Student: The target is an exosortase system-associated protein of the TIGR04073 family, from Methylococcaceae. Its site sets greasy helical side chains beside charged groups and loop backbone. How can a nanobody cover the former while satisfying the latter?

The target sequence: MKQFRTLTLATAFALMTLASGAQADSAQKFGRGLAGMTCGVLELPGNIVKETRAKGPIGIPVGLALGVGMIVTRELVGVYEFLTAPFPVPPGFRPILSPEYPWDYFK

The starting nanobody: DVQLVESGGGLVQPGGSLRLSCAASESISSFTPLAWYRQGPGEQRELVAVILSGDFTYYADSVKGRFTISRDNAKNMVYLLMSNLRPEDTAVYYCNRYDDEPWGQGTQVTVSS

Predicted starting complex, target first:
Amino acid sequence: MKQFRTLTLATAFALMTLASGAQADSAQKFGRGLAGMTCGVLELPGNIVKETRAKGPIGIPVGLALGVGMIVTRELVGVYEFLTAPFPVPPGFRPILSPEYPWDYFK
Amino acid sequence: DVQLVESGGGLVQPGGSLRLSCAASESISSFTPLAWYRQGPGEQRELVAVILSGDFTYYADSVKGRFTISRDNAKNMVYLLMSNLRPEDTAVYYCNRYDDEPWGQGTQVTVSS
Repeated sequence: MKQFRTLTLATAFALMTLASGAQADSAQKFGRGLAGMTCGVLELPGNIVKETRAKGPIGIPVGLALGVGMIVTRELVGVYEFLTAPFPVPPGFRPILSPEYPWDYFK
Repeated sequence: DVQLVESGGGLVQPGGSLRLSCAASESISSFTPLAWYRQGPGEQRELVAVILSGDFTYYADSVKGRFTISRDNAKNMVYLLMSNLRPEDTAVYYCNRYDDEPWGQGTQVTVSS
């Protein structure tokens, strides 16, 4: 009885989530969080590339300083997005950081 | 998209102080990197200051020691306290998320005697 109710509730919940676009956005947020947690160190070379493209060689130390800070930020945001993936926070499952993925610096 | 509206600019004497404010149109995460940029007449837009999570701050060498960036997450505000202003600080100042577009209207700061 208990097992049948639990299966029925789980089935209903799964059907509701599969039928909505929120599940696709939640899955994207989950993957984004995992990417940030696993690839966050790319923020260092990524910000060096970004600032060097913007300022030439004097951008290298700028990118280094900001890249170190962004590693920490990307890791924290990654944990947040991973743990809160089922919830639309921020509304619309919007990315908190730009670029959305750490490897986008190199595109 | 979050919109950021700059205010607090104006005319100020050399050596004076001015605090710029930036209001977000909606709640912004305390993790969101925020920055101030400026663009002088005929110049390329340059990064002035950045605030990251955990109170990590970065300042351009030209403003280090004179400008202070801060954020108030409860009010969704970002501030730039400019002190000991110089004529070369004259520019349109923009607030935005770090590494993001598009740009707002900006706020004009003019340092002149």

Tutor: We can follow it step by step, comparing each variant with the template, the best design so far. Every structure and effect on binding here is computed rather than measured, reflecting how a structure prediction model rates the interface.

Student: The first change is p.Phe31Trp, in the binder's CDR1. Phe31 rests on target Leu76, Val77 and Tyr80. What happens?

Tutor: Predicted affinity falls, and no reliable pose emerges. The larger ring may fit this helical patch poorly.

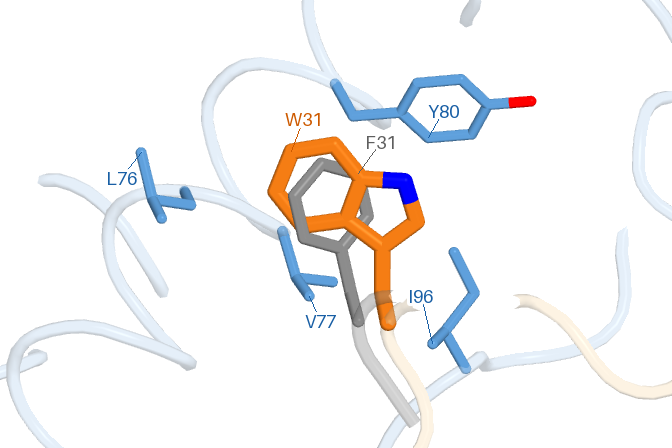
Binder p.Phe31Trp near target Leu76, Val77, Tyr80 and Ile96, with the old side chain gray, the new one orange and target residues blue. Throughout, dashed lines are the polar contacts of just the one model drawn; only those that persist from model to model count as bonds in the text.

Student: What about p.Ser53Asp with p.Tyr58Ser, in CDR2? Ser53 hydrogen-bonds to target Thr73, and Tyr58 covers target Val62, Ala65 and Leu66.

Tutor: The pair is inferior by the score, with no trustworthy pose. Burying a charge or losing the ring could each be responsible.

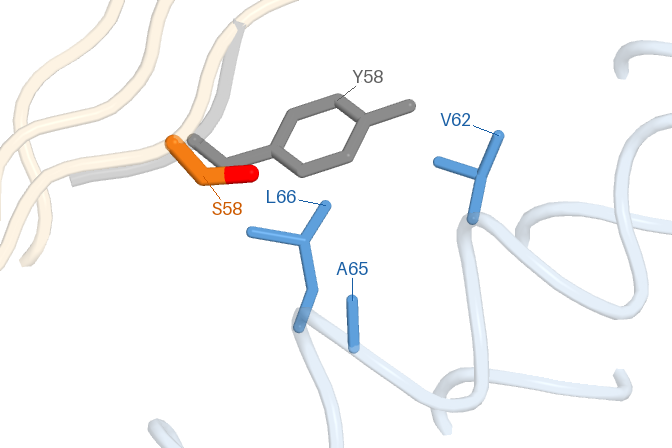
Binder p.Tyr58Ser, overlaid on the template's pose, with target Val62, Ala65 and Leu66.

Student: And p.Pro33Lys? This CDR1 proline touches target Met70 and Leu97.

Tutor: It is predicted to weaken binding, and the placement is uncertain. A long, charged side chain probably suits these nonpolar neighbours badly, and proline may also shape the loop.

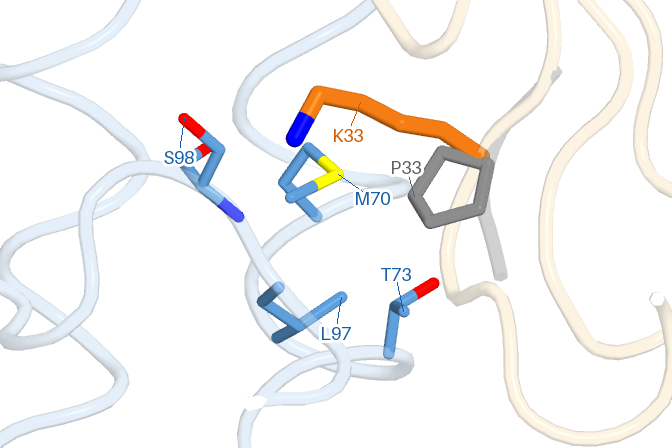
Binder p.Pro33Lys, overlaid on the template's pose, with target Met70, Thr73, Leu97 and Ser98.

Student: Also in CDR1, Ser29 leans on target Ile96. What does p.Ser29Gly do?

Tutor: Predicted affinity is about level, so the template stays. Glycine makes no lasting contact, and binder Pro33 and Tyr98 lose some of theirs. The serine appears dispensable.

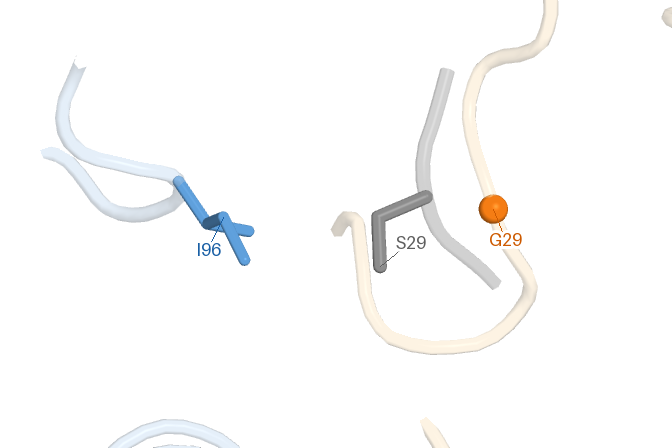
Binder p.Ser29Gly beside target Ile96.

Student: Next is p.Gly54Leu with p.Tyr58Val, in CDR2. Gly54 has no stable partner, while Tyr58 lies over target Val62, Ala65 and Leu66.

Tutor: Together they are predicted to diminish binding, leaving no dependable pose. Both steps that shrink Tyr58 fare poorly, which suggests its broad ring matters, though neither isolates it.

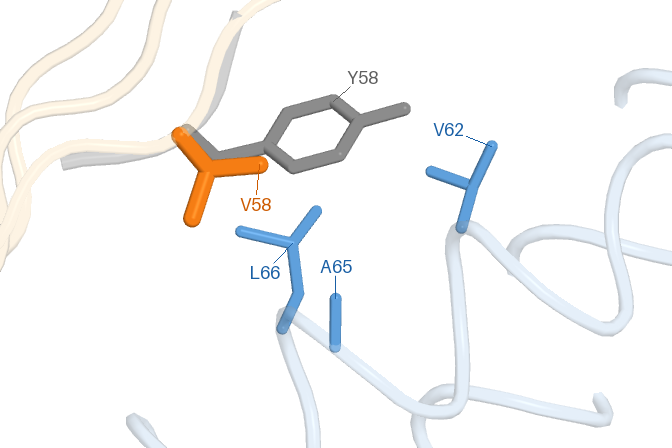
Binder p.Tyr58Val, overlaid on the template's pose, with target Val62, Ala65 and Leu66.

Student: How does p.Phe31Arg fare, replacing the ring against target Leu76, Val77 and Tyr80?

Tutor: It is inferior by the score and cannot be placed with confidence. This greasy patch likely offers little compensation for stripping water from a charge.

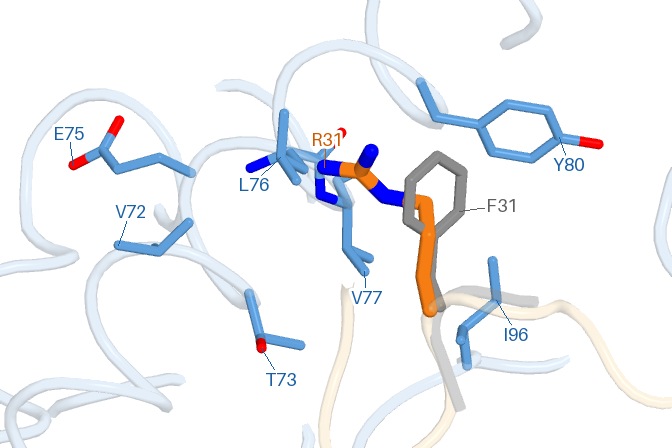
Binder p.Phe31Arg, overlaid on the template's pose, with target residues including Leu76, Val77 and Tyr80.

Student: In CDR3, Tyr98 hydrogen-bonds to target Asn47, Lys50 and Glu51 and presses against Lys50, Leu66 and Met70. What of p.Tyr98Ser?

Tutor: Predicted affinity falls, with the pose unresolved. Serine keeps a hydroxyl but presumably lacks the reach to span the polar and nonpolar groups.

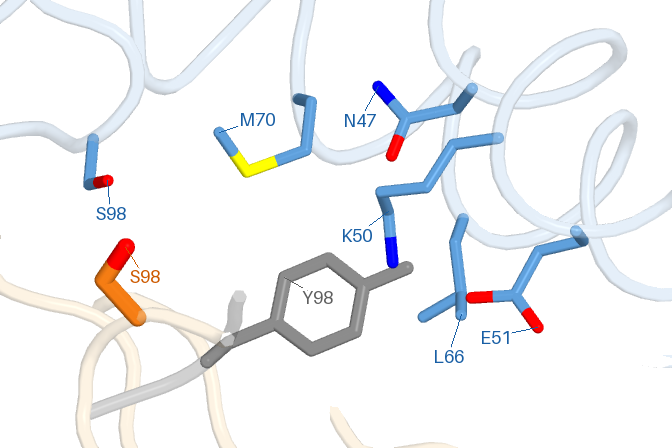
Binder p.Tyr98Ser, overlaid on the template's pose, with target residues including Asn47, Lys50, Glu51, Leu66 and Met70.

Student: Its neighbour Asp99 touches target Lys50, and its backbone hydrogen-bonds to target Ser98. What follows from p.Asp99Gln?

Tutor: This is predicted to strengthen binding and enters the template. Glutamine keeps those contacts, hydrogen-bonds to target Asn47 and Tyr105, and rests against Tyr105, although binder Tyr98 lets go of Lys50. The longer amide, both donor and acceptor, seems to reach partners that aspartate cannot.

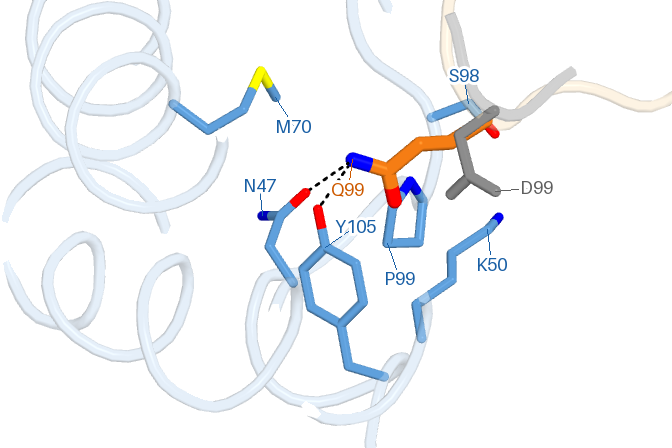
Binder p.Asp99Gln with target residues including Asn47, Lys50, Ser98 and Tyr105.

Student: And p.Ser53Ala, where serine hydrogen-bonds to target Thr73?

Tutor: Predicted affinity rises, and the change is kept. Alanine nestles against Thr73 and bonds to it through its own backbone, so the hydroxyl seems unnecessary. Elsewhere, binder Gln99 engages target Ser98 more fully, while binder Ser29, Pro33 and Tyr98 lose contact with target Ile96, Met70 and Asn47, respectively.

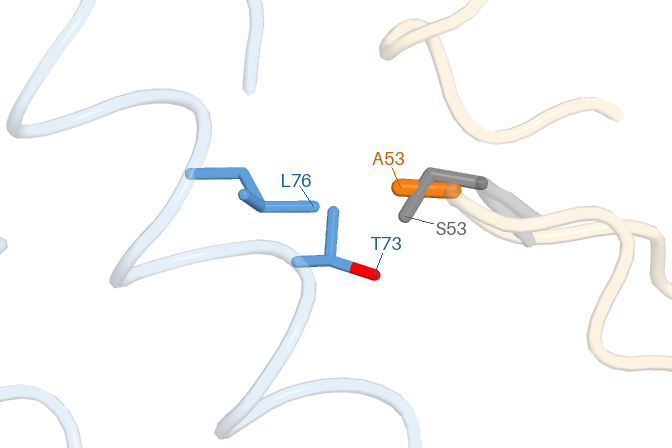
Binder p.Ser53Ala with target Thr73 and Leu76.

Student: Now p.Gly54Leu comes with p.Phe56Tyr. Gly54 still lacks a steady partner, and Phe56, also in CDR2, lies on target Gly69.

Tutor: The pair is superior by the score, and both join the template. Leu54 reaches target Leu76. Tyr56 stays on Gly69 and hydrogen-bonds to the backbone of target Ala65, while binder Tyr98 regains target Asn47. Either change could supply the gain. Since Leu54 is acceptable here, suspicion for its earlier pairing shifts toward p.Tyr58Val.

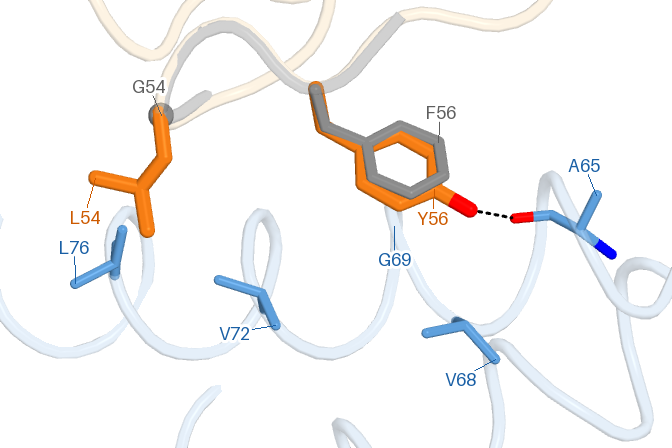
Binder p.Gly54Leu and p.Phe56Tyr with target Ala65, Val68, Gly69, Val72 and Leu76.

Student: In this template, Tyr98 bonds to target Asn47 and Lys50 and covers Leu66 and Met70. What does p.Tyr98Arg bring?

Tutor: It is predicted to weaken binding. Arginine keeps the Asn47 bond and forms a salt bridge with target Glu51, but leaves Leu66 and Met70 and puts positive charge near Lys50. Those costs probably outweigh the bridge.

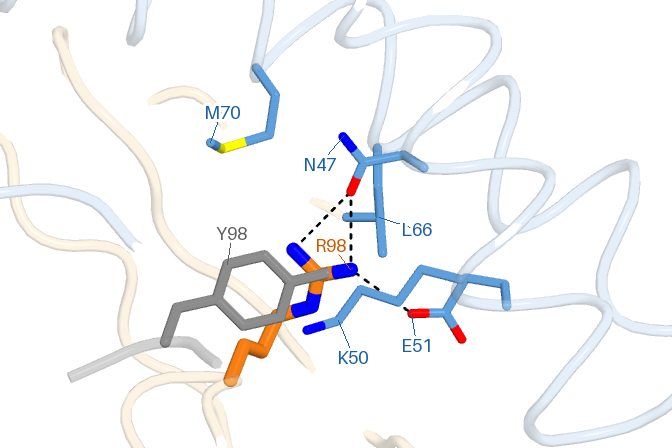
Binder p.Tyr98Arg with target Asn47, Lys50, Glu51, Leu66 and Met70.

Student: Asp100 in CDR3 only grazes target Ser98. What about p.Asp100Asn?

Tutor: The two are about equal by the score, so Asp100 stays. Asparagine is just as peripheral, which may explain why the charge matters little, though backbone bonds from binder Arg97 and Gln99 to the target loop drop away.

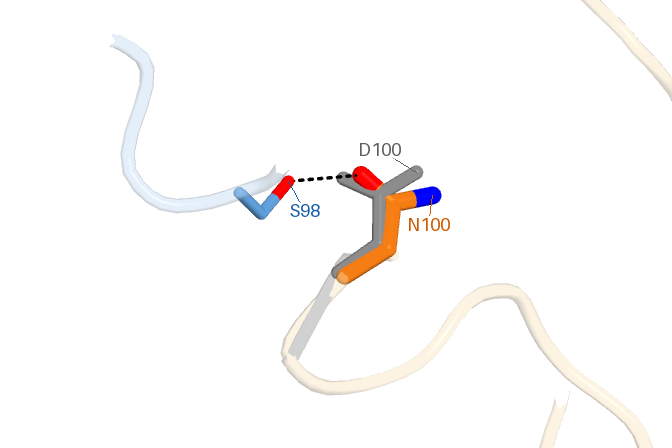
Binder p.Asp100Asn beside target Ser98.

Student: Consider p.Leu52Trp with p.Tyr98Leu. Leu52 in CDR2 touches target Gly69 and Met70, and Tyr98 spans target Asn47, Lys50, Leu66 and Met70.

Tutor: Predicted affinity falls sharply. Trp52 adds contact with Leu66, and Leu98 keeps the greasy contacts but loses the hydrogen bonds. Binder Val50 also comes off Leu66, and Phe31 and Thr32 off target Ile96. Crowding, lost bonds or both may be responsible.

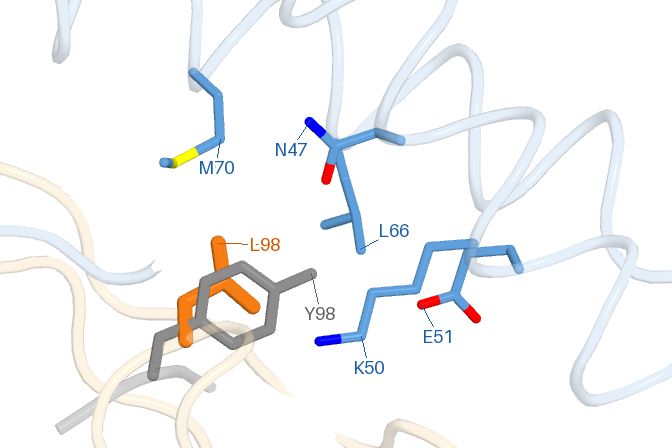
Binder p.Tyr98Leu with target Asn47, Lys50, Glu51, Leu66 and Met70.

Student: Phe31 now sits against target Val77, Tyr80 and Ile96. How does p.Phe31Leu compare?

Tutor: Predicted binding is essentially unchanged, and Phe31 stays. Leucine covers target Leu76, Val77 and Tyr80, so a nonpolar side chain apparently need not be aromatic here.

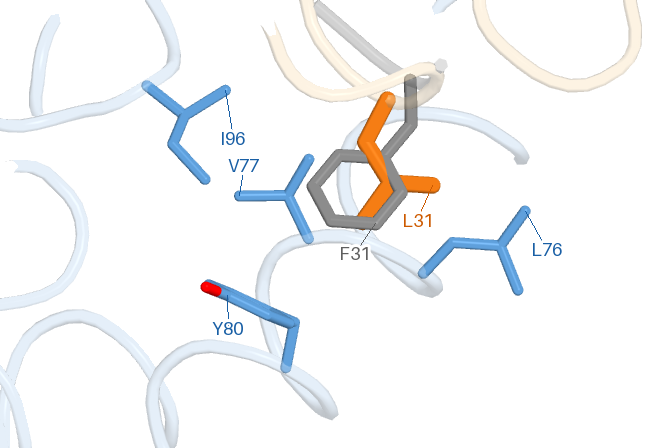
Binder p.Phe31Leu with target Leu76, Val77, Tyr80 and Ile96.

Student: And p.Gln99Trp? Gln99 now both touches and hydrogen-bonds to target Lys50, Ser98 and Tyr105.

Tutor: That is predicted to diminish binding greatly. Tryptophan still meets Lys50 and Ser98, but the hydrogen bonds and the Tyr105 contact vanish, and binder Phe31, Thr32 and Arg97 lose contacts with the target loop. Bulk seems a poor substitute for this polar network.

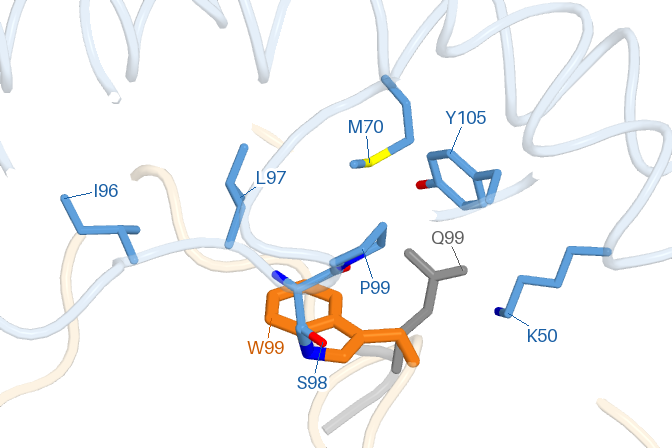
Binder p.Gln99Trp with target residues including Lys50, Ser98 and Tyr105.

Student: What does p.Phe31Trp do in the present template, where Phe31 meets target Val77, Tyr80 and Ile96?

Tutor: It is again inferior by the score. Tryptophan holds only Tyr80, and binder Thr32 loses Ile96, consistent with a size limit.

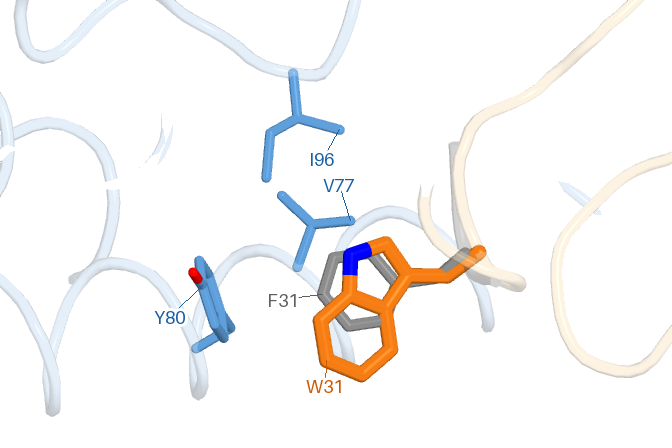
Binder p.Phe31Trp with target Val77, Tyr80 and Ile96.

Student: Which design is best overall?

Tutor: The template carrying p.Ser53Ala, p.Gly54Leu, p.Phe56Tyr and p.Asp99Gln. It is far superior to the start by the score, and its interface is confidently predicted.

Its sequence: DVQLVESGGGLVQPGGSLRLSCAASESISSFTPLAWYRQGPGEQRELVAVILALDYTYYADSVKGRFTISRDNAKNMVYLLMSNLRPEDTAVYYCNRYQDEPWGQGTQVTVSS

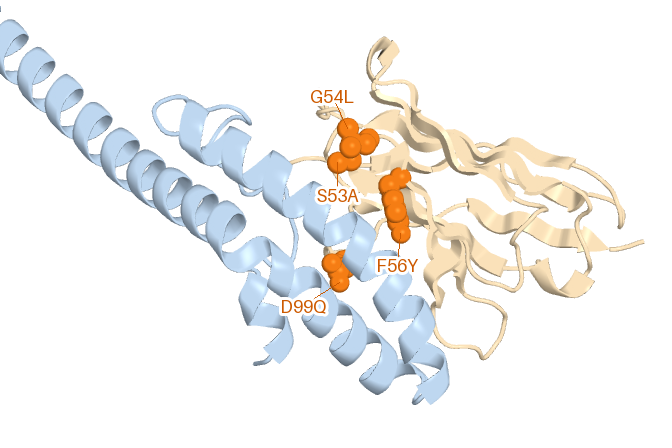
The whole final complex, with the target pale blue, the binder pale orange and side chains that differ from the start as orange spheres.

Student: So what does this target want from a binder?

Tutor: Along the target's helices, the predictions favor fitted nonpolar cover: phenylalanine or leucine at binder position 31, Pro33, a small Ala53 and probably the ring of Tyr58, with Val50 and Leu52 alongside. Leu54 and Tyr56 are favored as a pair.

At the polar edge, they favor Tyr98, which combines packing with hydrogen bonds, and the neutral amide of Gln99. Binder Glu26 pairs with target Arg94, and binder Arg97 bonds to the backbone of target Pro95 and Ile96, though no step tests either.

They disfavor tryptophan at 31 or 99, positive charge at 31, 33 or 98, and replacements for Tyr98 that offer only half of its chemistry.